# Editing an antibody Fv against a TrmB domain protein

The target is the transcription regulator TrmB N-terminal domain-containing protein from the SAR86 cluster.

Target sequence: MLGSLENDLAINNFKPNEKKVFYTIVILQESSGHPCNISDVVEHSGLSRSSVYKTLKKLVSGNIIEFEQSRDDKREFLIKFC

Starting Fv, numbered sequentially along each chain: VH: QVQLQESGPGLVAPSQSLSITCTVSGFSLTNYFMNWVRQPPGKGLEWLGMILGRGSAFYNSALKSRLSISKDNSKSQVFLKMNSLHTDDTARYYCARMDASSLMYWGQGTTLTVSS VL: DIVLTQSPASLSASVGETVTITCRASGNIEDNLAWYQQKQGKSPQLLVYYASNLADGVPSRFSGSGSGTQYSLKINSLQPEDFGSYYCQHEGEPRLTFGGGTKLEIK

Predicted complex (target, then binder):
């Protein structure tokens, strides 16, 4: 099941920690019903912030997610599935 | 092959606005973060802002009120606009593509002179 | 916001010498640091990304090192083409910051 989903979303080649970042985003957004930010992902994945951010950019480059600018200049960007 | 080329007005009067275009080839703008960087004569590099693959833009906080970055993916162009120009805005303006948190490809830059 | 402080601001050296340029970050940047070389009148060129990885085509006499808040660029056996300015850069989500630069001059 997970392998088939990963192929459909083109993340099958991601390293285990990269997949952890991806699934953390899925879980957070399913549980809250709204986009999360990078701090949420760092907290719930237990990975370093730099490792999480590198994976997020990889997901953006793959057109899997997008960063959405908050209307409040002081808020972190939001993570939204494409 | 990746290529970036800036084009701009060259000379602009104070208080007016700057518009510079970066034309790219060899890649899709939707897949990369594009950045603007400037360098005053004899001085260091100053990051101005970036635009993400889907069009969100982030700016140098000191300049944010005067800057606007946009793009046209179908024309392979990124645009920099800056309002209320001062002579201190005289610089060489670069566009650059980010890879691995770094600016791997740079244009040759275009010089802006702000003078009466 | 992260501030990058490069030292020294300028450095004189002879061909064949080994030099080290440093970049200090105001907070932990977890190796997310790049180095650029800029020769007079040219665009900057990437030398090192993620603190220690050489960009394609960069001679092996260049090396990056460091961790946390302290990073260095080392140039072994300087060549005539190595003189110019050097900049460090950090990307912080999604913003870039440059160090103030180091001018490497021929002695």
């Amino acid at each position: 099941m997970l392998g088939s989903l990963e192929n459909d979303l083109a993340i099958n080649n991601f390293k285990p920690n990269e997949k952890k970042v991806f699934y953390t985003i899925v879980i957070l957004q399913e549980s809250s019903g709204h986009p999360c930010n990078i701090s949420d992902v760092v907290e719930h994945s237990g990975l370093s912030r730099s490792s999480v951010y590198k994976t997020l950019k990889k997901l953006v480059s793959g057109n899997i997610i997008e960063f959405e600018q908050s209307r409040d200049d002081k808020r972190e960007f939001l993570i939204k599935f494409c | 092959q990746v290529q970036l080329q800036e084009s701009g007005p060259g000379l602009v009067a104070p208080s007016q606005s700057l518009s510079i275009t970066c034309t790219v080839s060899g890649f899709s703008l939707t897949n990369y973060f594009m950045n603007w960087v400037r360098q005053p004569p004899g001085k260091g590099l100053e990051w101005l802002g970036m635009i993400l693959g889907r069009g969100s833009a982030f700016y140098n906080s000191a300049l944010k009120s005067r800057l606007s970055i946009s793009k046209d993916n179908s024309k392979s162009q990124v645009f920099l606009k800056m309002n209320s120009l001062h002579t201190d805005d005289t610089a060489r303006y670069y566009c650059a593509r980010m890879d691995a948190s770094s600016l791997m490809y740079w244009g040759q830059g275009t010089t802006l002179t702000v003078s009466s | 916001d992260i501030v990058l402080t490069q030292s020294p601001a300028s450095l004189s050296a002879s061909v064949g010498e080994t030099v080290t340029i440093t970049c200090r970050a105001s907070g932990n940047i977890e190796d997310n640091l790049a180095w650029y070389q800029q020769k007079q009148g040219k665009s900057p060129q990437l030398l090192v990304y993620y603190a220690s990885n050489l960009a394609d085509g960069v001679p092996s006499r260049f090396s990056g090192s460091g961790s946390g808040t302290q990073y260095s660029l080392k140039i072994n056996s300087l060549q005539p083409e190595d003189f110019g300015s050097y900049y460090c850069q950090h990307e912080g989500e999604p913003r870039l910051t440059f160090g103030g630069g180091t001018k490497l001059e021929i002695k």

All structures and outcomes here come from computation, not from an assay.

## The heavy-chain loops and light-chain CDR3

Step 1. Does changing heavy-chain arginine 54 to glycine, heavy-chain serine 101 to glutamate and light-chain glutamate 93 to aspartate retain the starting design's binding? On the target, Arg54 contacts Glu66 and Cys82, Ser101 hydrogen-bonds to Lys57, and Glu93 touches Tyr53 and salt-bridges Arg49.

Prediction: It falls short, so the starting design remains the incumbent, the best so far. No reliable pose emerges, and no single edit can be blamed.

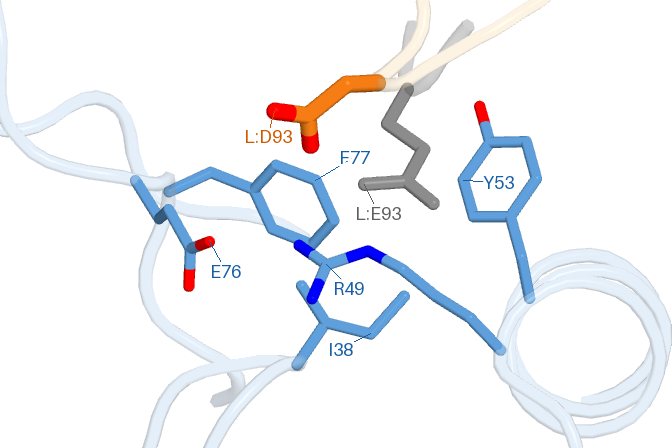
Light-chain glutamate 93 (gray) to aspartate (orange), overlaid on the earlier pose near target Arg49 and Tyr53 (blue). In every panel, a dashed line is a polar contact in that particular model; a bond that most other predictions lack is treated as absent in the text.

Step 2. Is binding impaired by changing heavy-chain serine 101 to glutamine, replacing the hydroxyl that bonds to target Lys57?

Prediction: Yes, impaired. The longer, neutral side chain may fail to replace that bond, but its placement is uncertain.

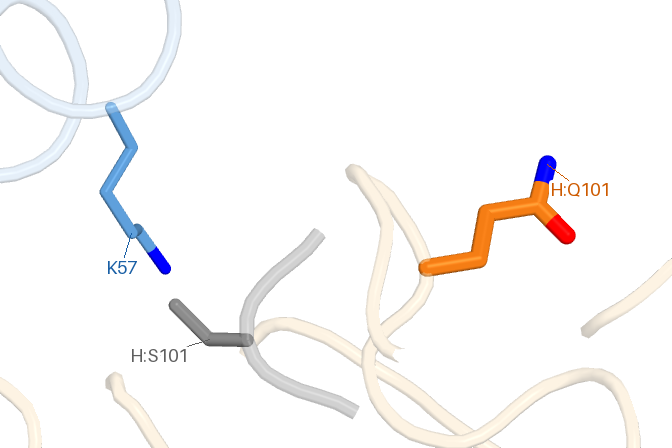
Heavy-chain serine 101 to glutamine, overlaid on the earlier pose beside target Lys57.

Step 3. Does changing heavy-chain serine 56 to phenylalanine, heavy-chain alanine 57 to tyrosine and light-chain glutamate 91 to aspartate reduce binding? Ser56 bonds to the target's Phe67 backbone, Ala57 grazes its Gln69, and Glu91 hydrogen-bonds its Tyr53 and salt-bridges its Lys57.

Prediction: Yes, it reduces it. No dependable pose results; added bulk and a shorter acid are both plausible causes.

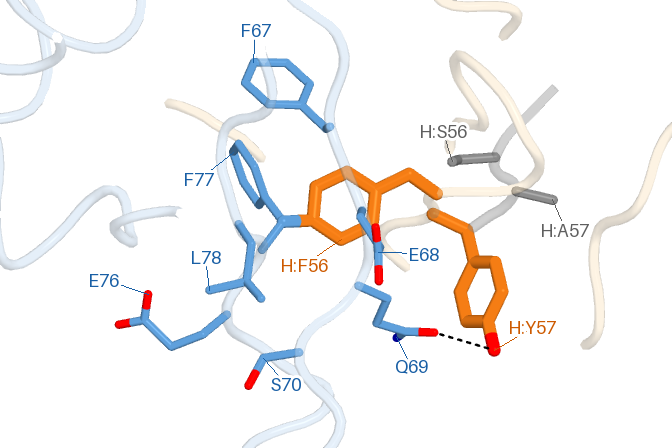
Heavy-chain serine 56 to phenylalanine and alanine 57 to tyrosine, near target Phe67 and Gln69.

Step 4. What does changing heavy-chain phenylalanine 33 to aspartate do to engagement? The ring rests against target Lys57, Val60 and Phe67.

Prediction: Probably weaker engagement. The pose is unresolved, but a small charged group presumably suits this largely nonpolar patch poorly, even with a lysine nearby.

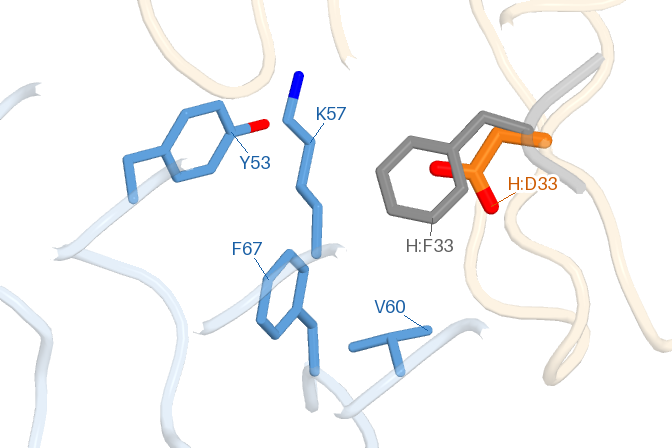
Heavy-chain phenylalanine 33 to aspartate, overlaid on the earlier pose near target Lys57, Val60 and Phe67.

Step 5. What is expected from changing heavy-chain alanine 57 to proline, where the alanine only brushes target Gln69?

Prediction: Likely comparable binding, and the edit is not kept. Proline makes no lasting target contact, suggesting that this side chain contributes little.

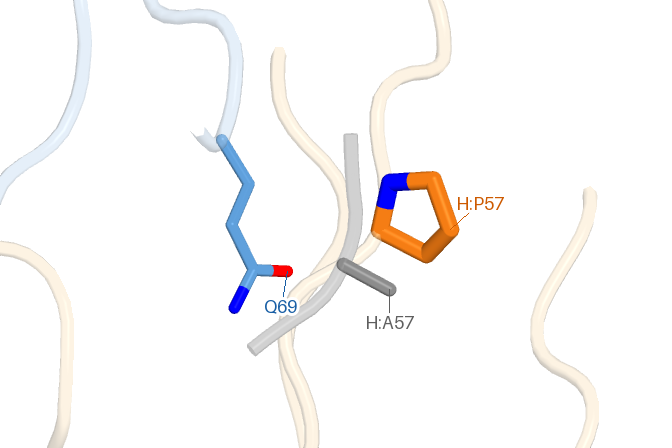
Heavy-chain alanine 57 to proline, beside target Gln69.

Step 6. Does changing heavy-chain arginine 54 to leucine, heavy-chain phenylalanine 58 to leucine and light-chain glutamate 93 to aspartate retain the incumbent's binding? Arg54 meets target Glu66 and Cys82, Phe58 meets target Gln69 and Phe77, and Glu93 meets target Arg49 and Tyr53.

Prediction: It falls short, with no trustworthy pose. Lost aromatic packing or a shortened reach toward target Arg49 could be responsible.

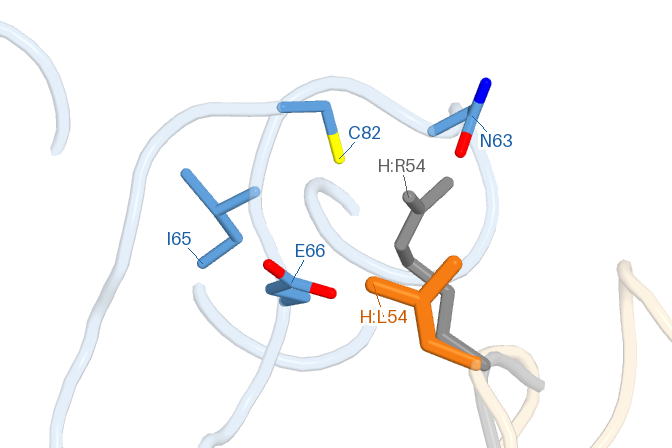
Heavy-chain arginine 54 to leucine, overlaid on the earlier pose near target Glu66 and Cys82.

Step 7. Is binding impaired by changing heavy-chain leucine 52 to aspartate, where the leucine lies against target Phe67?

Prediction: Yes, impaired. The new contacts are uncertain, but burying a carboxylate against a phenyl ring probably costs hydration without offering a polar partner.

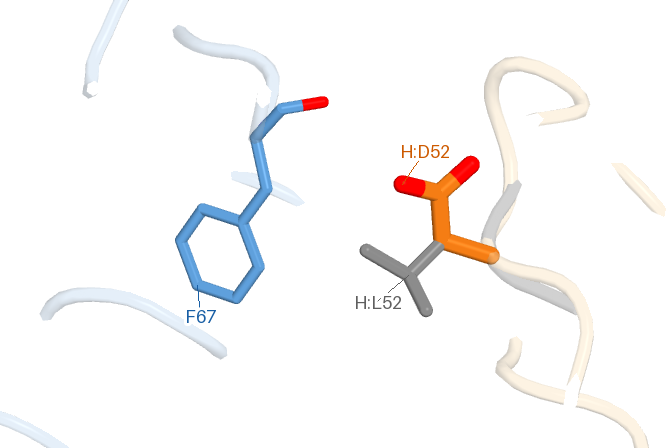
Heavy-chain leucine 52 to aspartate, overlaid on the earlier pose beside target Phe67.

Step 8. Does changing light-chain glutamate 91 to tryptophan reduce binding? The glutamate hydrogen-bonds to target Tyr53 and pairs with target Lys57.

Prediction: Yes, it reduces it. The Fv cannot be placed reliably. Tryptophan cannot form the salt bridge and may also be too large.

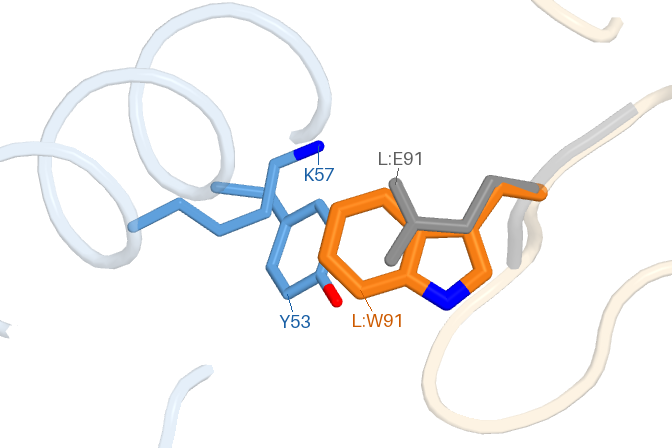
Light-chain glutamate 91 to tryptophan, overlaid on the earlier pose near target Tyr53 and Lys57.

## Along the target helix bearing Ser50 and Lys57

Step 9. What is expected from changing heavy-chain arginine 54 to threonine and light-chain glutamate 30 to leucine? Arg54 touches target Glu66 and Cys82, while Glu30 hydrogen-bonds to target Ser50.

Prediction: Likely comparable binding, and neither edit is kept. The Fv sits differently: Thr54 skims target Gln69, while Leu30 contacts target Val42 and makes a backbone hydrogen bond with target Arg49. These contacts may offset those lost.

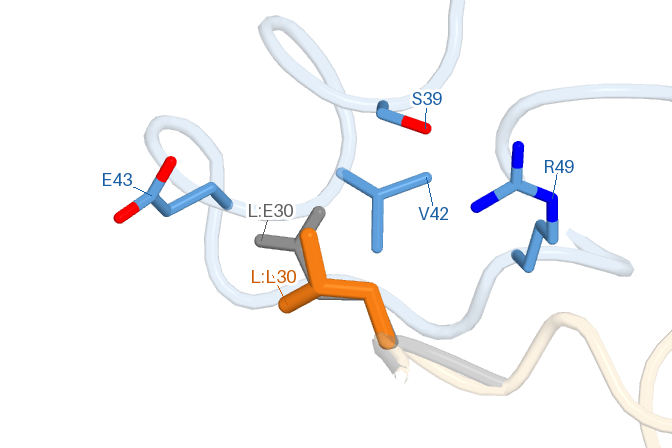
Light-chain glutamate 30 to leucine, with the old binder overlaid on the new pose near target Val42 and Arg49.

Step 10. Does changing only heavy-chain serine 101 to glutamate retain the incumbent's binding? The serine hydrogen-bonds to target Lys57.

Prediction: It far exceeds it and becomes the incumbent. Glu101 lies against target Lys54 and forms a salt bridge with it. Since similarly sized glutamine fares poorly, charge probably matters on this lysine-rich helix. The loss in step 1 therefore seems to involve the accompanying edits.

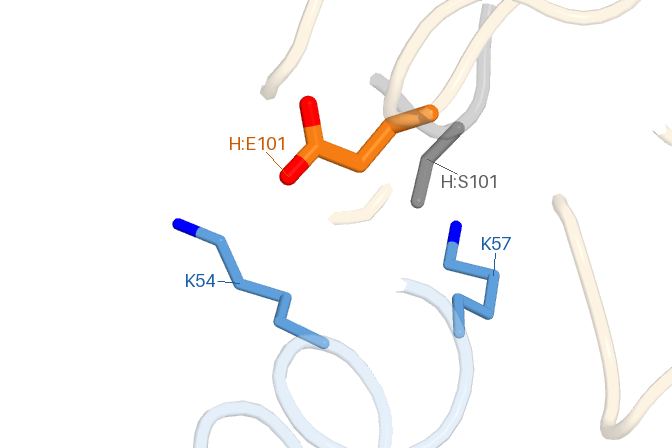
Heavy-chain serine 101 to glutamate, near target Lys54 and Lys57.

## Around target Val60, Glu66 and Phe67

Step 11. Is binding impaired by changing heavy-chain leucine 52 to isoleucine? The leucine now touches target Glu66 and Phe67.

Prediction: Not at all; it is enhanced, and the edit is kept. Ile52 spans target Val60 and Phe67, so branching nearer the backbone may fit this patch better. Heavy-chain Asn31 gains a bond to the target's Ser61 backbone, although the heavy-chain Glu101 salt bridge drops out.

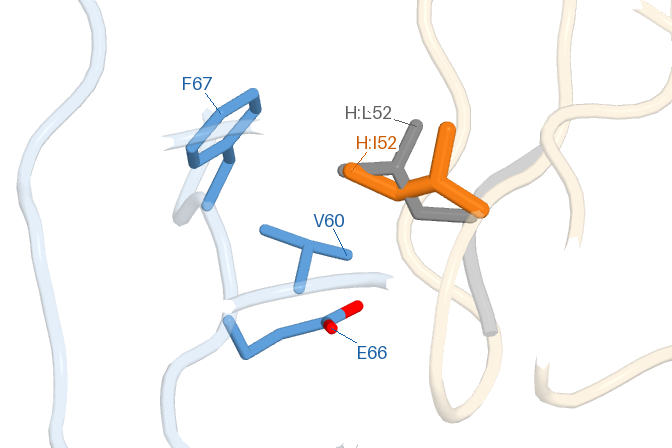
Heavy-chain leucine 52 to isoleucine, near target Val60, Glu66 and Phe67.

Step 12. Does changing heavy-chain arginine 54 to leucine and heavy-chain methionine 98 to leucine reduce binding? Arg54 touches target Cys82 and has a backbone hydrogen bond with target Glu66; Met98 scarcely reaches target Lys57.

Prediction: No, it increases it, and both edits carry forward. Leu54 keeps the backbone bond, and Leu98 remains marginal. Heavy-chain Gly55 gains a backbone bond to target Glu66, and light-chain Glu93 adds contacts with target Ile38 and Tyr53, while packing on target Lys54 is lost. The loops may settle better, but neither edit can be credited alone.

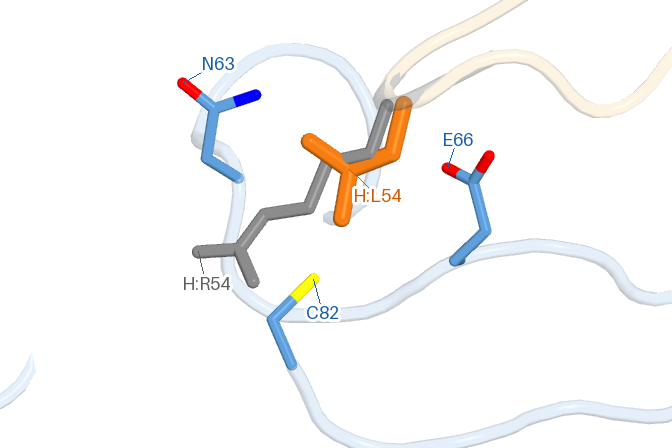
Heavy-chain arginine 54 to leucine, near target Asn63, Glu66 and Cys82.

Step 13. What does changing heavy-chain glycine 53 to arginine and light-chain proline 94 to leucine do to engagement? Gly53 lightly touches target Val60 and Glu66; Pro94 nestles against target Tyr53, Phe67 and Phe77.

Prediction: Probably weaker engagement. Arg53 salt-bridges target Glu66 and bonds to target Val60 and Asn63. Leu94 contacts both phenylalanines and makes a backbone bond with target Tyr53. However, the pose shifts, separating heavy-chain Asn31 from target Ser61 and heavy-chain Ile52 from target Val60. Those losses may outweigh the gains.

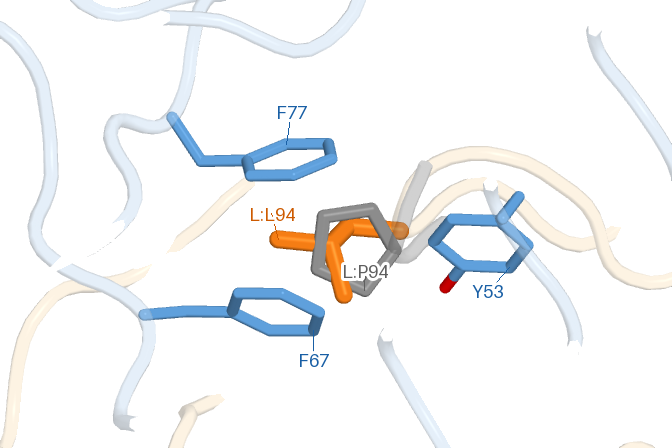
Light-chain proline 94 to leucine, near target Tyr53, Phe67 and Phe77.

Step 14. What is expected from changing heavy-chain glycine 53 to lysine and heavy-chain phenylalanine 58 to threonine? Gly53 borders target Val60 and Glu66, and Phe58 covers target Phe67, Gln69 and Phe77.

Prediction: Likely severely impaired binding, with no credible pose. Crowding where glycine sat, loss of the aromatic ring, or both could explain it.

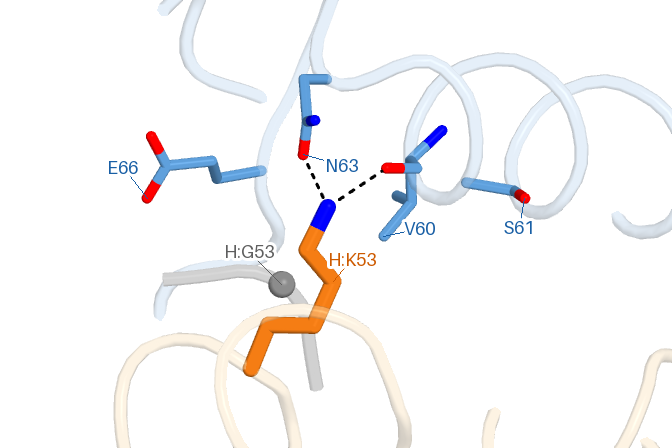
Heavy-chain glycine 53 to lysine, near target Val60, Asn63 and Glu66.

## The CDR3 loops and their neighbors

Step 15. Does changing light-chain arginine 95 to serine retain the incumbent's binding? The arginine forms a salt bridge with target Asp73.

Prediction: It falls far short. Serine finds no stable partner, and heavy-chain Lys64 also loses its salt bridge to target Asp73. The arginine may hold this acidic stretch against both chains.

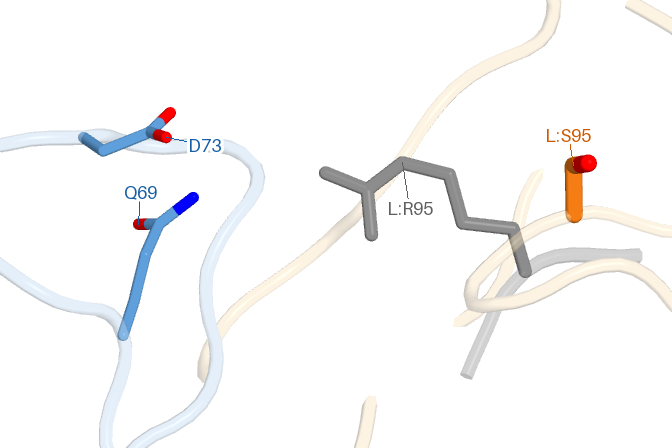
Light-chain arginine 95 to serine, near target Gln69 and Asp73.

Step 16. Is binding impaired by reverting heavy-chain isoleucine 52 to leucine, leucine 54 to arginine and glutamate 101 to serine? Ile52 touches target Val60 and Phe67, Leu54 has its backbone bond with target Glu66, and Glu101 here pairs with target Lys54 again.

Prediction: Yes, impaired. Leu52 still reaches target Val60 and Phe67, Arg54 contacts target Glu66 and Cys82, and Ser101 returns to target Lys57. The lost charge pair may contribute, though the edits are not separated.

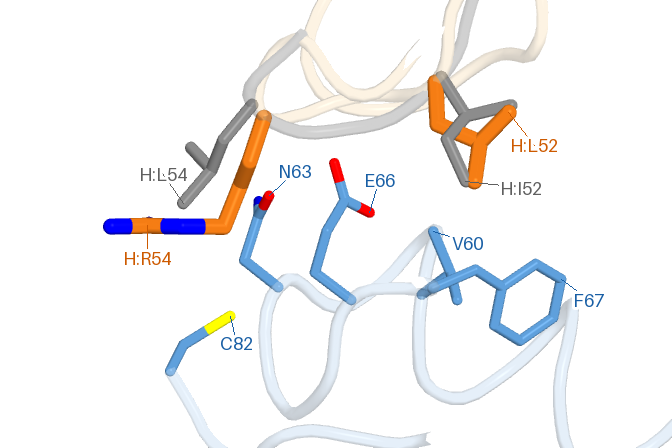
Heavy-chain isoleucine 52 to leucine and leucine 54 to arginine, near target Val60, Glu66 and Phe67.

Step 17. Does changing heavy-chain isoleucine 52 to methionine reduce binding? The isoleucine sits against target Val60 and Phe67.

Prediction: Yes, it reduces it sharply. Met52 keeps only the Phe67 contact. A flexible, unbranched chain probably fills this space poorly. Because leucine can also reach target Val60, shape seems to matter beyond that contact alone.

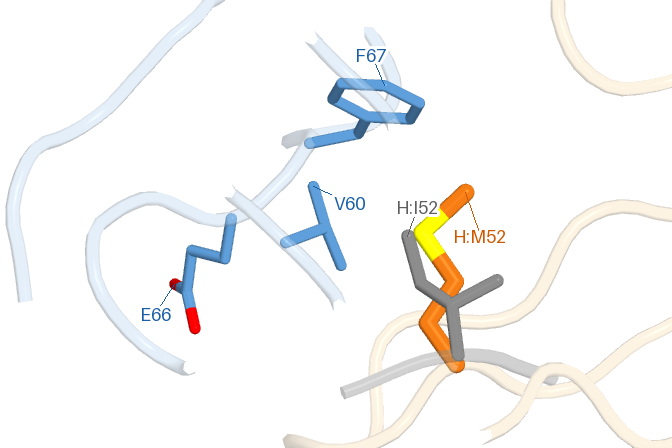
Heavy-chain isoleucine 52 to methionine, near target Val60, Glu66 and Phe67.

Step 18. What does changing heavy-chain leucine 103 to arginine, light-chain asparagine 32 to methionine and light-chain proline 94 to leucine do to engagement? Only Pro94 consistently touches the target, at Tyr53, Phe67 and Phe77.

Prediction: Probably stronger engagement, and all three edits are kept. Met32 lies against target Ser50 and Lys54, Leu94 repeats its step 13 contacts, and Arg103 has no regular target partner. Heavy-chain Ala100 gains packing against target Lys57 and Lys58. Fuller coverage of the helix may explain the gain, but no edit is isolated.

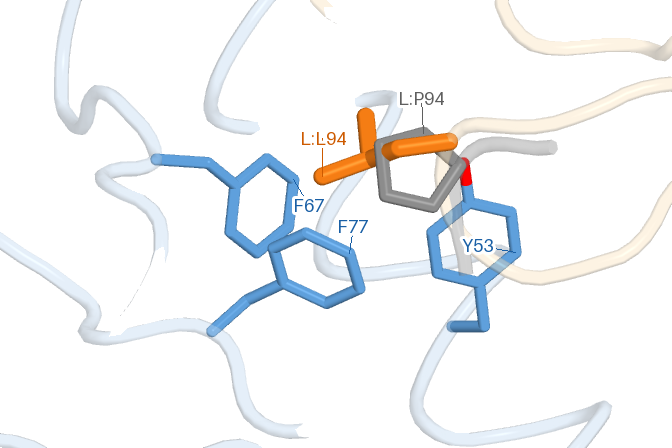
Light-chain proline 94 to leucine, beside target Tyr53, Phe67 and Phe77.

## What this target wants

The step 18 design is the overall best, with predicted binding far better than the start. It carries heavy-chain Ile52, Leu54, Leu98, Glu101 and Arg103, and light-chain Met32 and Leu94.

Final Fv: VH: QVQLQESGPGLVAPSQSLSITCTVSGFSLTNYFMNWVRQPPGKGLEWLGMIIGLGSAFYNSALKSRLSISKDNSKSQVFLKMNSLHTDDTARYYCARLDAESRMYWGQGTTLTVSS VL: DIVLTQSPASLSASVGETVTITCRASGNIEDMLAWYQQKQGKSPQLLVYYASNLADGVPSRFSGSGSGTQYSLKINSLQPEDFGSYYCQHEGELRLTFGGGTKLEIK

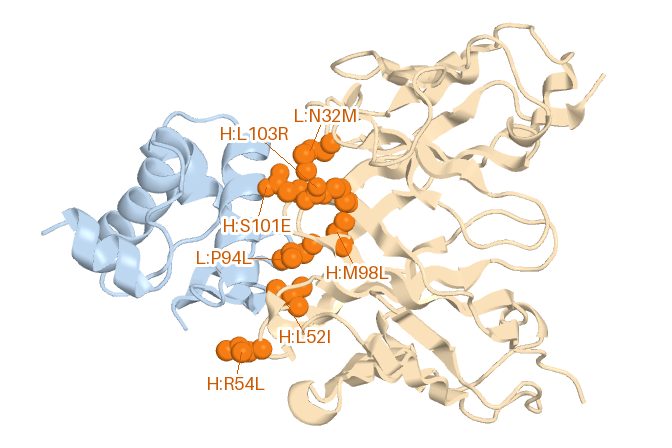
The final complex, with the target pale blue, the binder pale orange and side chains that differ from the start as orange spheres.

The predictions favor well-fitted nonpolar side chains over target Val60, Phe67 and Phe77: heavy-chain Phe33, isoleucine at heavy-chain 52 and probably heavy-chain Phe58, which is only tested in combination. Nearby, heavy-chain residues 54 to 56 make backbone hydrogen bonds with target Glu66.

Facing the target's basic helix, they favor glutamates: light-chain 91 for Lys57, heavy-chain 101 near Lys54 and, less certainly, light-chain 93 for Arg49. They also favor keeping light-chain Arg95, which can pair with target Asp73. The Glu101 and Arg95 salt bridges are not evident in the final model, so the case for those residues rests on their single edits.

The predictions argue against aspartate at heavy-chain 33 or 52, methionine at heavy-chain 52, glutamine at heavy-chain 101, tryptophan at light-chain 91 and serine at light-chain 95. Long basic side chains at heavy-chain 53 are also suspect, though never tried alone.